Designing an antibody Fv against a Prevotella DUF2158 domain-containing protein

Target, the DUF2158 domain-containing protein from Prevotella: MKITDLKLGDIVCQKDDGFPMVVVGLHSTLDELAKGKGDVYLDFEGNEGDMWEATPDDLIKWTE

Starting Fv: VH: QVQLQQSGAELVKPGASVKLSCKASGYTFTDRSMQWVKQRPGQGLEWIGEIYNLSGATNYNQKFKGKATLTVDTSSSTAYMQLSSLTSEDSAVYYCANLGDDKSYWGQGTTLTVSS VL: DVVMTQTPLSLPVSLGDQASISCRSSQSLLLRVGVTFLHWYLQKPGQSPKLLIYKVSNRASGVPDRFSGSGSGTDFTLKISRVEAEDLGVYFCSQRRNLSRTFGGGTKLEIK

Modelled complex:
């Protein structure tokens, strides 16, 4: 996905992996944003204190 | 057809390091993660960690932080695991794998023997 | 930390028997979105593990219908309705509540 396709609270997963993660942060510089790039911060159920930083290109929308 | 071809058996001395390889074929390497699993003789499976082949992002089992280092070379579709400061507890079969929801693909395993 | 407890450790059977293997987690595996990532693998002698059952009850491609999975929350069961020689080996359950995975200790299905 591009970072502009994402918003806080979105449920996403990685390609070829159906494990649901919640978007809890999005960060781009202006240059990154123009390219649809940036950093995505993800949280998991049962994830106590660890937040995963991902690249939009690794992500797709989660569907059951 | 997805194939994961692992490097051959290793015999090493305590305190050394070793780097195991896993060459992938039959899929777009950067579309998947690579996972690593340890199996000691007569024991169960332990998940070591994973690396996302596109971004290089890693997640480790806390038990293996500082022991294992995961890397990829996207130009050769090859994943690597380095194990450092080897002890007899590191003697095991090590698998690389793609562990998805509804399918899994496993390498044949690499036997590591740490012996003085 | 999710601990997976698998019983029995060894399950001797005659061919044609029913077999039942239990897996219990230290925490509920039910995610807020309503899915449960509890999987079963079979490792035959001298082979790598293979996926049998994913998400509690779904058979992976090519897995015979004599294999069934059930359970919820913390308690899960793999059943084999009629054991065949090709079913012998070690069965592992696995869980995901985050990116990490934990495996049960294994159940060896072997001939009496």
């Amino acid at each position: 996905m591009k970072i502009t396709d994402l918003k806080l609270g979105d449920i996403v997963c990685q390609k070829d992996d159906g494990f649901p993660m919640v978007v809890v942060g999005l960060h781009s510089t202006l240059d990154e944003l123009a390219k649809g790039k940036g950093d995505v911060y993800l949280d998991f159920e049962g994830n106590e204190g660890d937040m995963w930083e991902a690249t939009p290109d690794d992500l797709i929308k989660w569907t059951e | 057809q997805v194939q994961l071809q692992q490097s051959g058996a290793e015999l090493v001395k305590p305190g050394a390091s070793v780097k195991l390889s896993c060459k992938a074929s039959g899929y777009t390497f950067t579309d998947r993660s690579m996972q690593w699993v340890k199996q000691r003789p007569g024991q169960g499976l332990e998940w070591i960690g994973e690396i996302y082949n596109l971004s290089g992002a890693t997640n480790y089992n806390q038990k293996f932080k500082g022991k294992a280092t995961l890397t990829v070379d996207t130009s050769s579709s090859t994943a690597y695991m380095q194990l450092s400061s080897l002890t007899s507890e590191d003697s095991a079969v090590y698998y690389c794998a793609n562990l998805g929801d509804d399918k899994s693909y496993w390498g044949q395993g690499t036997t590591l023997t740490v012996s003085s | 930390d999710v601990v997976m407890t698998q019983t029995p450790l060894s399950l001797p059977v005659s061919l044609g028997d029913q077999a039942s293997i239990s897996c219990r987690s230290s925490q509920s595996l039910l995610l807020r979105v309503g899915v449960t990532f509890l999987h079963w693998y079979l490792q035959k002698p001298g082979q790598s593990p293979k996926l049998l059952i994913y998400k509690v009850s779904n058979r992976a491609s090519g897995v015979p219908d004599r294999f069934s999975g059930s359970g919820s929350g913390t308690d899960f069961t793999l059943k084999i309705s009629r054991v065949e020689a090709e079913d012998l080996g070690v069965y592992f359950c696995s869980q995901r509540r985050n990116l990490s995975r934990t495996f049960g200790g294994g159940t060896k299905l072997e001939i009496k």

The site lay mostly on target loops, where Phe19, Pro20, Phe44, Trp52 and Trp62 offered nonpolar surface among the acidic Asp16, Asp17, Glu45, Asp57 and Asp58. Binder residues are marked VH or VL, all others are the target's, and numbering is sequential along each chain. Every structure and outcome here was computed, not measured in a lab. Each variant was built on and compared with the running best, initially the starting Fv.

VH D31Y moved predicted binding downward. VH Asp31, in CDR-H1, had only grazed Lys15 and Asp16, and the variant could not be placed reliably. Losing a negative charge near Lys15 may have mattered, but such faint contacts explain little.

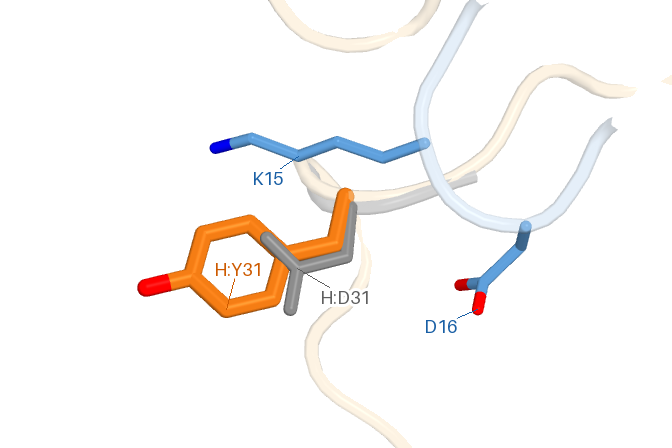
VH D31Y laid onto the earlier pose near Lys15 and Asp16, with the old side chain gray, the new one orange and target residues blue. Each close-up shows one of several predicted models, with close polar atoms joined by dashes; only those that persist from model to model count as bonds in the text.

VH A57P was predicted to be affinity-neutral. Proline at this CDR-H2 position rested against Trp52 as alanine had, and VL Asn98 picked up a contact with Gly46. The edit was not kept.

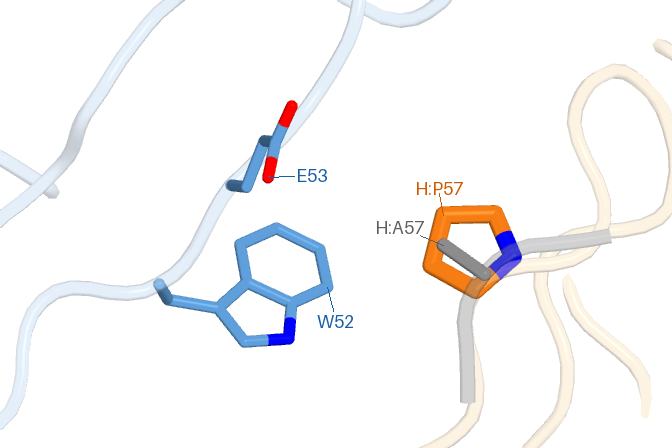
VH A57P beside Trp52 and Glu53.

When VL V33T went into the binder, modelled affinity fell. VL Val33, in CDR-L1, had packed against Pro20 and Trp62, and the variant gave no dependable pose. Threonine is about valine's size but trades a methyl for a hydroxyl, which probably suited those rings poorly.

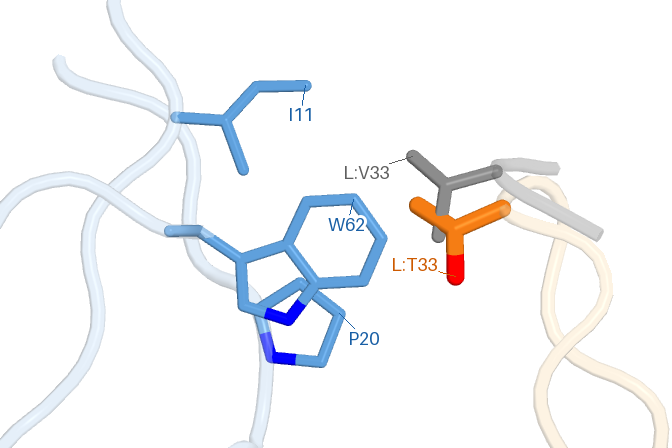
VL V33T with Ile11, Pro20 and Trp62.

VH R32Q with VH S55F sent predicted binding down. VH Arg32, in CDR-H1, had formed a salt bridge with Asp16, and VH Ser55, in CDR-H2, a hydrogen bond to Asp58. The new pose was uncertain, and the loss could not be assigned to either edit.

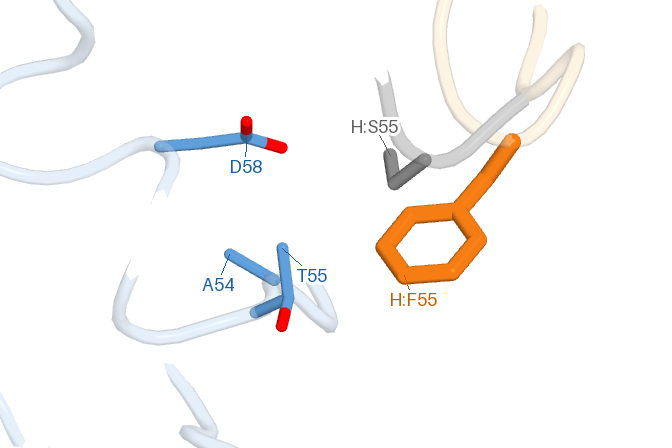
VH S55F near Ala54, Thr55 and Asp58.

VH R32Y with VL V33M was computed to be affinity-reducing. The pair removed the charge facing Asp16 and lengthened the side chain that had fitted against Pro20 and Trp62. Either could have hurt, and no trustworthy pose emerged.

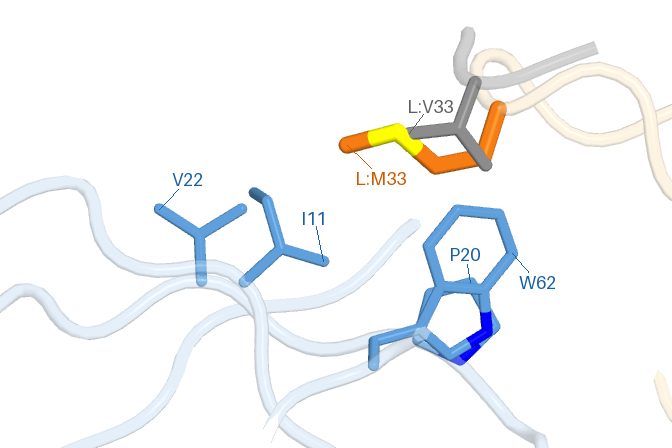
VL V33M with Ile11, Pro20, Val22 and Trp62.

With VH D101E and VL F37Y in place, expected affinity held. The longer acid in CDR-H3 still lay against Gly18. VL Tyr37, in CDR-L1, kept phenylalanine's contacts with Gly18, Phe19 and Pro20 and added a hydrogen bond to the Gly18 backbone. Neither edit was carried forward.

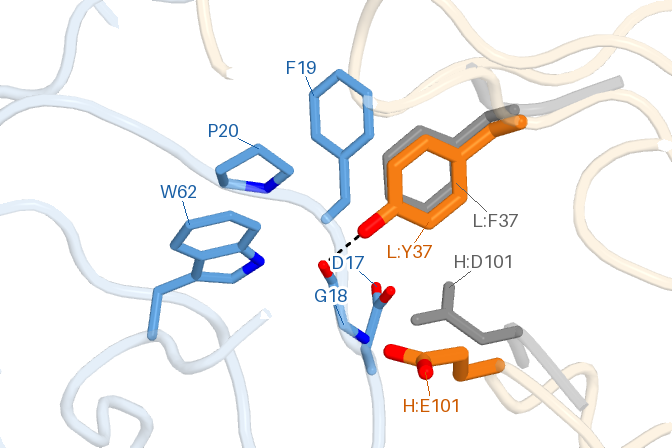
VL F37Y and VH D101E with Asp17, Gly18, Phe19, Pro20 and Trp62.

VL L30Y moved predicted binding in neither direction and was dropped. Leucine and tyrosine alike only brushed Glu45, suggesting that this CDR-L1 position was peripheral. Elsewhere, VH Tyr52 lost its packing against Trp52.

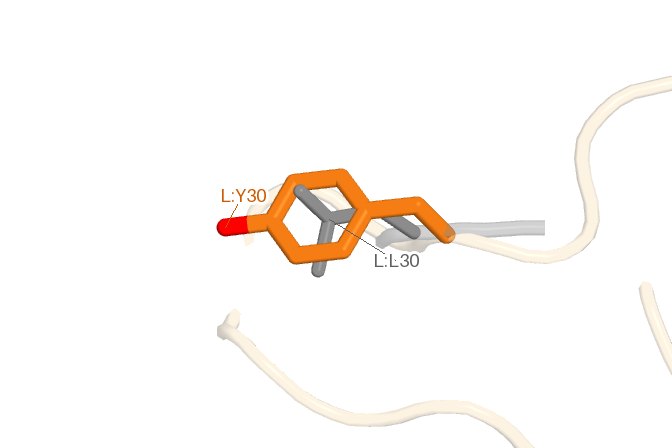
VL L30Y, with no target residue close enough to draw.

VH T58K with VH D101G came out neutral for computed affinity. VH position 58, in CDR-H2, stayed at the fringe of Trp52. VH Gly101 exchanged the Gly18 contact for backbone-to-backbone hydrogen bonds with Asp16 and Asp17. The pair was set aside.

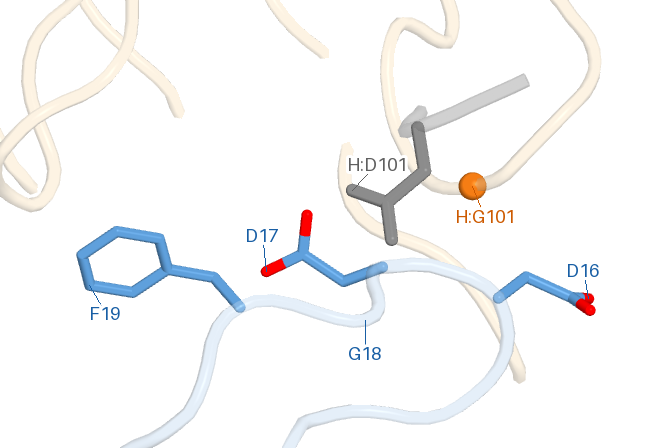
VH D101G beside Asp16, Asp17, Gly18 and Phe19.

When VH L54F was introduced, predicted affinity stayed level. Leucine in CDR-H2 had touched Asp57 and Asp58, whereas phenylalanine met only Asp58, and VL Asn98 gained contact with Gly46. The running best was unchanged.

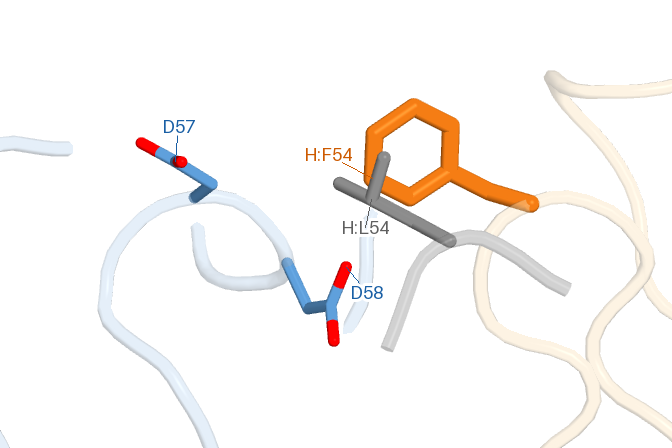
VH L54F near Asp57 and Asp58.

VH A57V left modelled binding about where it was and was not adopted. Valine leaned on Trp52 like alanine and proline, so a small nonpolar side chain seemed sufficient.

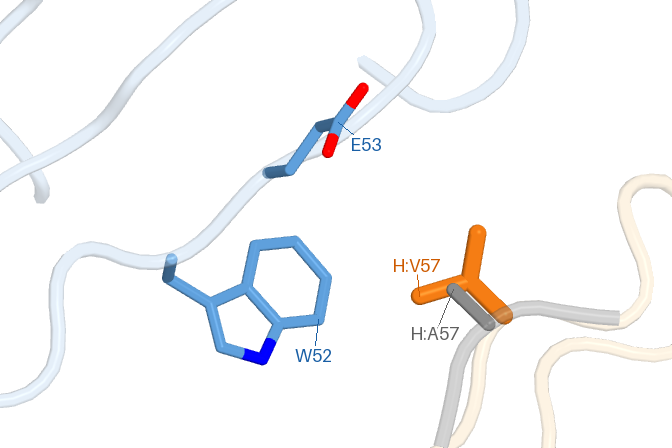
VH A57V beside Trp52 and Glu53.

VH L54N was affinity-neutral in the prediction. Asparagine replaced packing against Asp57 and Asp58 with a hydrogen bond to Asp58, apparently an even trade. Leucine stayed.

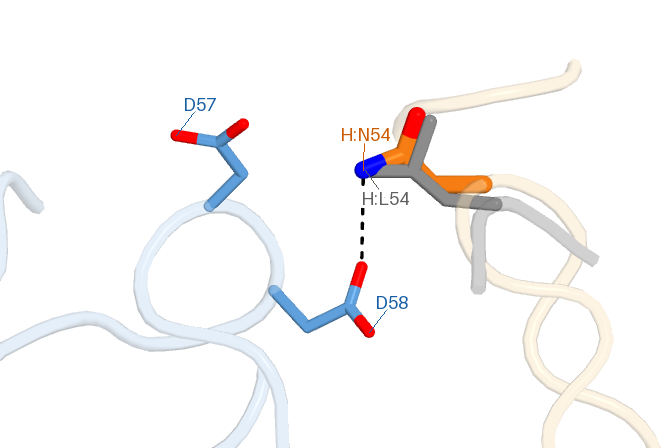
VH L54N near Asp57 and Asp58.

With VH R32T in the binder, computed affinity held. Threonine lost the Asp16 salt bridge but still touched that residue, and its backbone hydrogen-bonded to Gln14. VH Lys103 now paired with Asp16 and VH Asp31 packed against Lys15, which may have compensated. The edit was not retained.

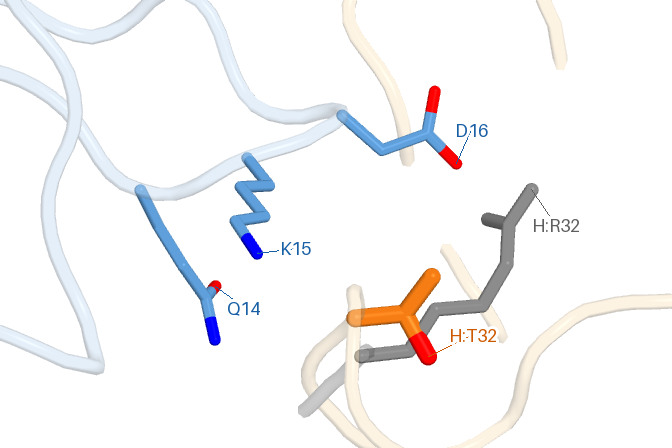
VH R32T with Gln14, Lys15 and Asp16.

VL L31N drove predicted binding sharply downward. VL Leu31, in CDR-L1, had nestled against Phe19, Pro20 and Glu45, and the variant could not be positioned with confidence. A polar amide was probably a poor substitute on this largely hydrophobic patch.

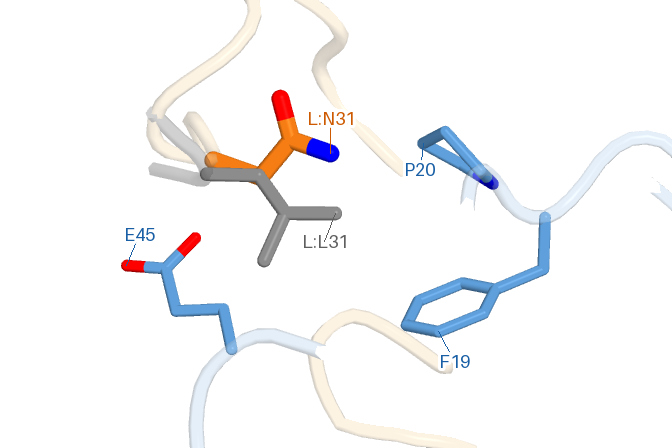
VL L31N with Phe19, Pro20 and Glu45.

VH S55R with VL F37W was modelled as affinity-neutral. VH Arg55 swapped the hydrogen bond to Asp58 for salt bridges with Asp39 and Glu53, while VL Trp37 kept Gly18 and Phe19 but lost Pro20. Elsewhere, contacts formed with Asp17 and Gly46, and VH Leu54 left Asp57. Gains and losses may have cancelled, and the starting Fv remained the running best.

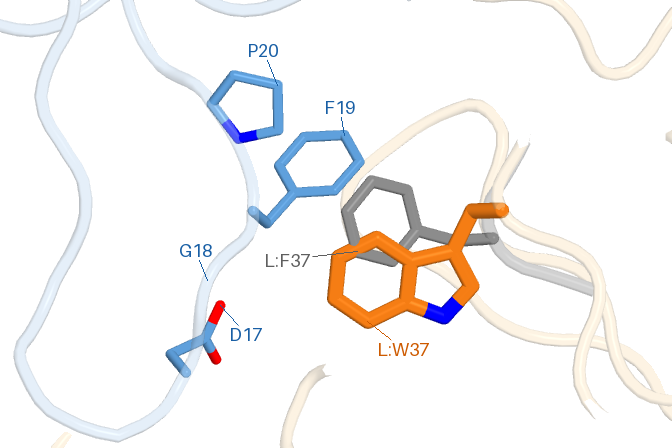
VL F37W beside Asp17, Gly18, Phe19 and Pro20.

When VH D101L and VL R32S went in together, predicted affinity rose, and this variant became the running best. VH Leu101 gave up the Gly18 contact for a backbone-to-backbone hydrogen bond with Asp16. In CDR-L1, VL Ser32 kept the backbone hydrogen bond to Glu45 and replaced arginine's packing and salt bridge with a side-chain hydrogen bond. VL Leu99 also reached Met21. Removing an acid near Asp16 and Asp17 might have helped, but the variant containing VH D101G had done that without benefit, and neither new edit was tested alone.

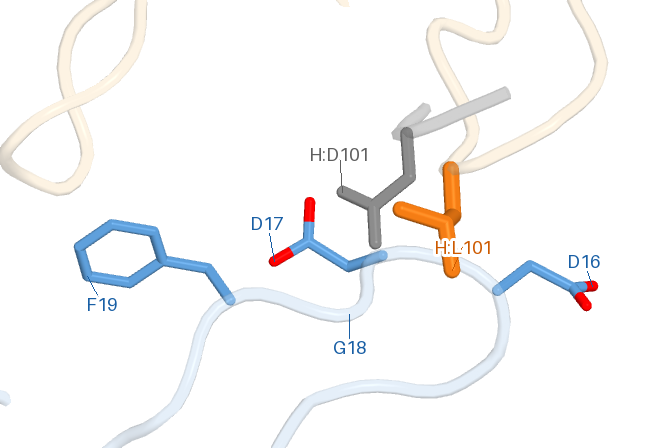
VH D101L beside Asp16, Asp17, Gly18 and Phe19.

VH Y52R moved predicted binding sharply upward and joined the running best. Tyrosine at this CDR-H2 position had packed against Gln14 and Trp52. Arginine kept the Gln14 contact, hydrogen-bonded to the Lys15 backbone and formed a salt bridge with Asp58. VH Ser55 lost its bond to Asp58, while VH Lys103 gained a salt bridge with Asp16. A long, positive hydrogen-bond donor probably suited this spot because it could reach both a backbone carbonyl and a carboxylate.

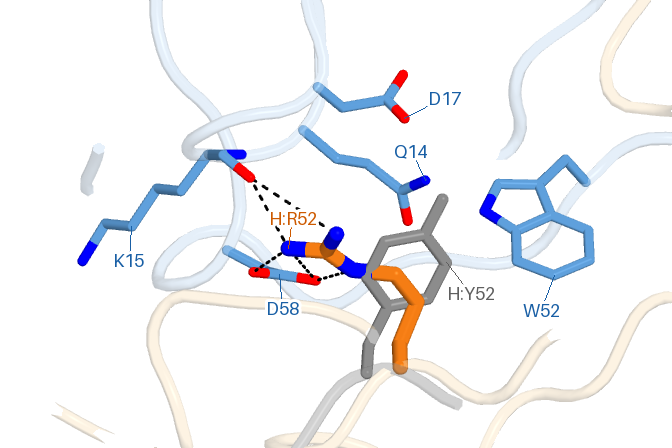
VH Y52R with Gln14, Lys15, Asp17, Trp52 and Asp58.

VH D31T with VL R101H was predicted to be strongly affinity-reducing and was discarded. In the running best, VH Asp31 formed a salt bridge with Lys15, whereas threonine only skimmed Gln14, Lys15 and Asp58. VL Arg101, in CDR-L3, had lightly touched Asp17, and histidine made no consistent contact. The VH Lys103 bridge to Asp16 and the VH Leu54 contact with Asp57 also disappeared. Poorer charge pairing is a plausible cause, though the edits were not separated.

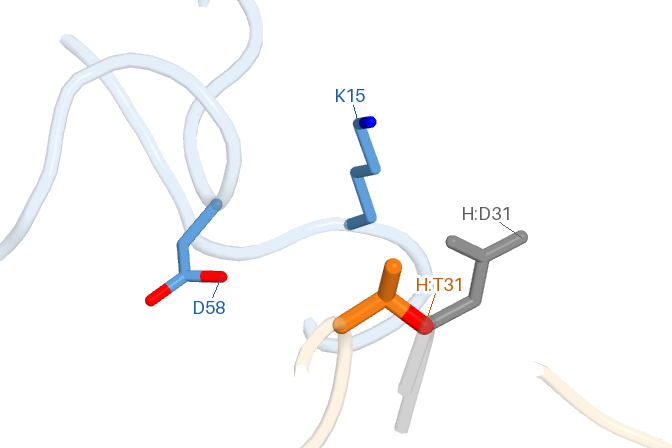
VH D31T near Lys15 and Asp58.

The overall best design carried VH Y52R, VH D101L and VL R32S. It was predicted to bind far better than the start, with moderate confidence in the modelled interface.

Final Fv: VH: QVQLQQSGAELVKPGASVKLSCKASGYTFTDRSMQWVKQRPGQGLEWIGEIRNLSGATNYNQKFKGKATLTVDTSSSTAYMQLSSLTSEDSAVYYCANLGLDKSYWGQGTTLTVSS VL: DVVMTQTPLSLPVSLGDQASISCRSSQSLLLSVGVTFLHWYLQKPGQSPKLLIYKVSNRASGVPDRFSGSGSGTDFTLKISRVEAEDLGVYFCSQRRNLSRTFGGGTKLEIK

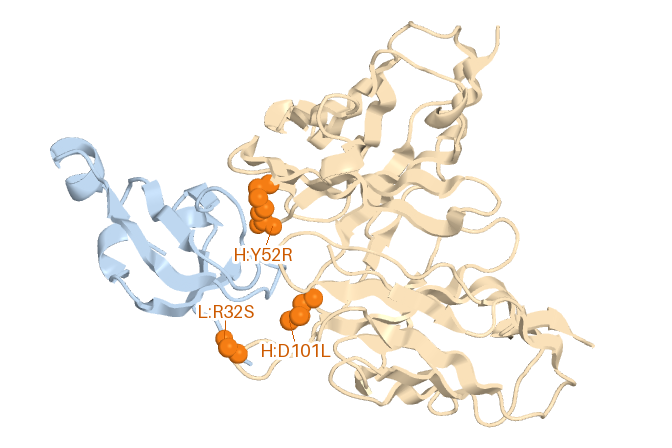
The final complex, with the target pale blue, the binder pale orange and the side chains changed from the start as orange spheres.

The predictions favor a binder that matches the target's charges while covering its nonpolar patches. The clearest preference is for arginine at VH position 52, spanning the Lys15 backbone and Asp58. Around it, the favored arrangement has VH Arg32 and VH Lys103 on Asp16 and the acidic VH Asp31 on Lys15, with VL Arg96 on Asp17 and VL Arg97 on Glu45. VH Leu101 and VL Ser32 are supported only as a pair. Hydrophobic side chains are favored at VL Leu31 and VL Val33, over Phe19, Pro20 and Trp62, alongside an aromatic ring at VL position 37 and the packing of VL Leu99. VH positions 54 and 57 and VL position 30 appear tolerant, and an added hydrogen bond or salt bridge does not guarantee a gain. The predictions argue against polar replacements at VL positions 31 and 33 and, less cleanly, against giving up the acid at VH position 31.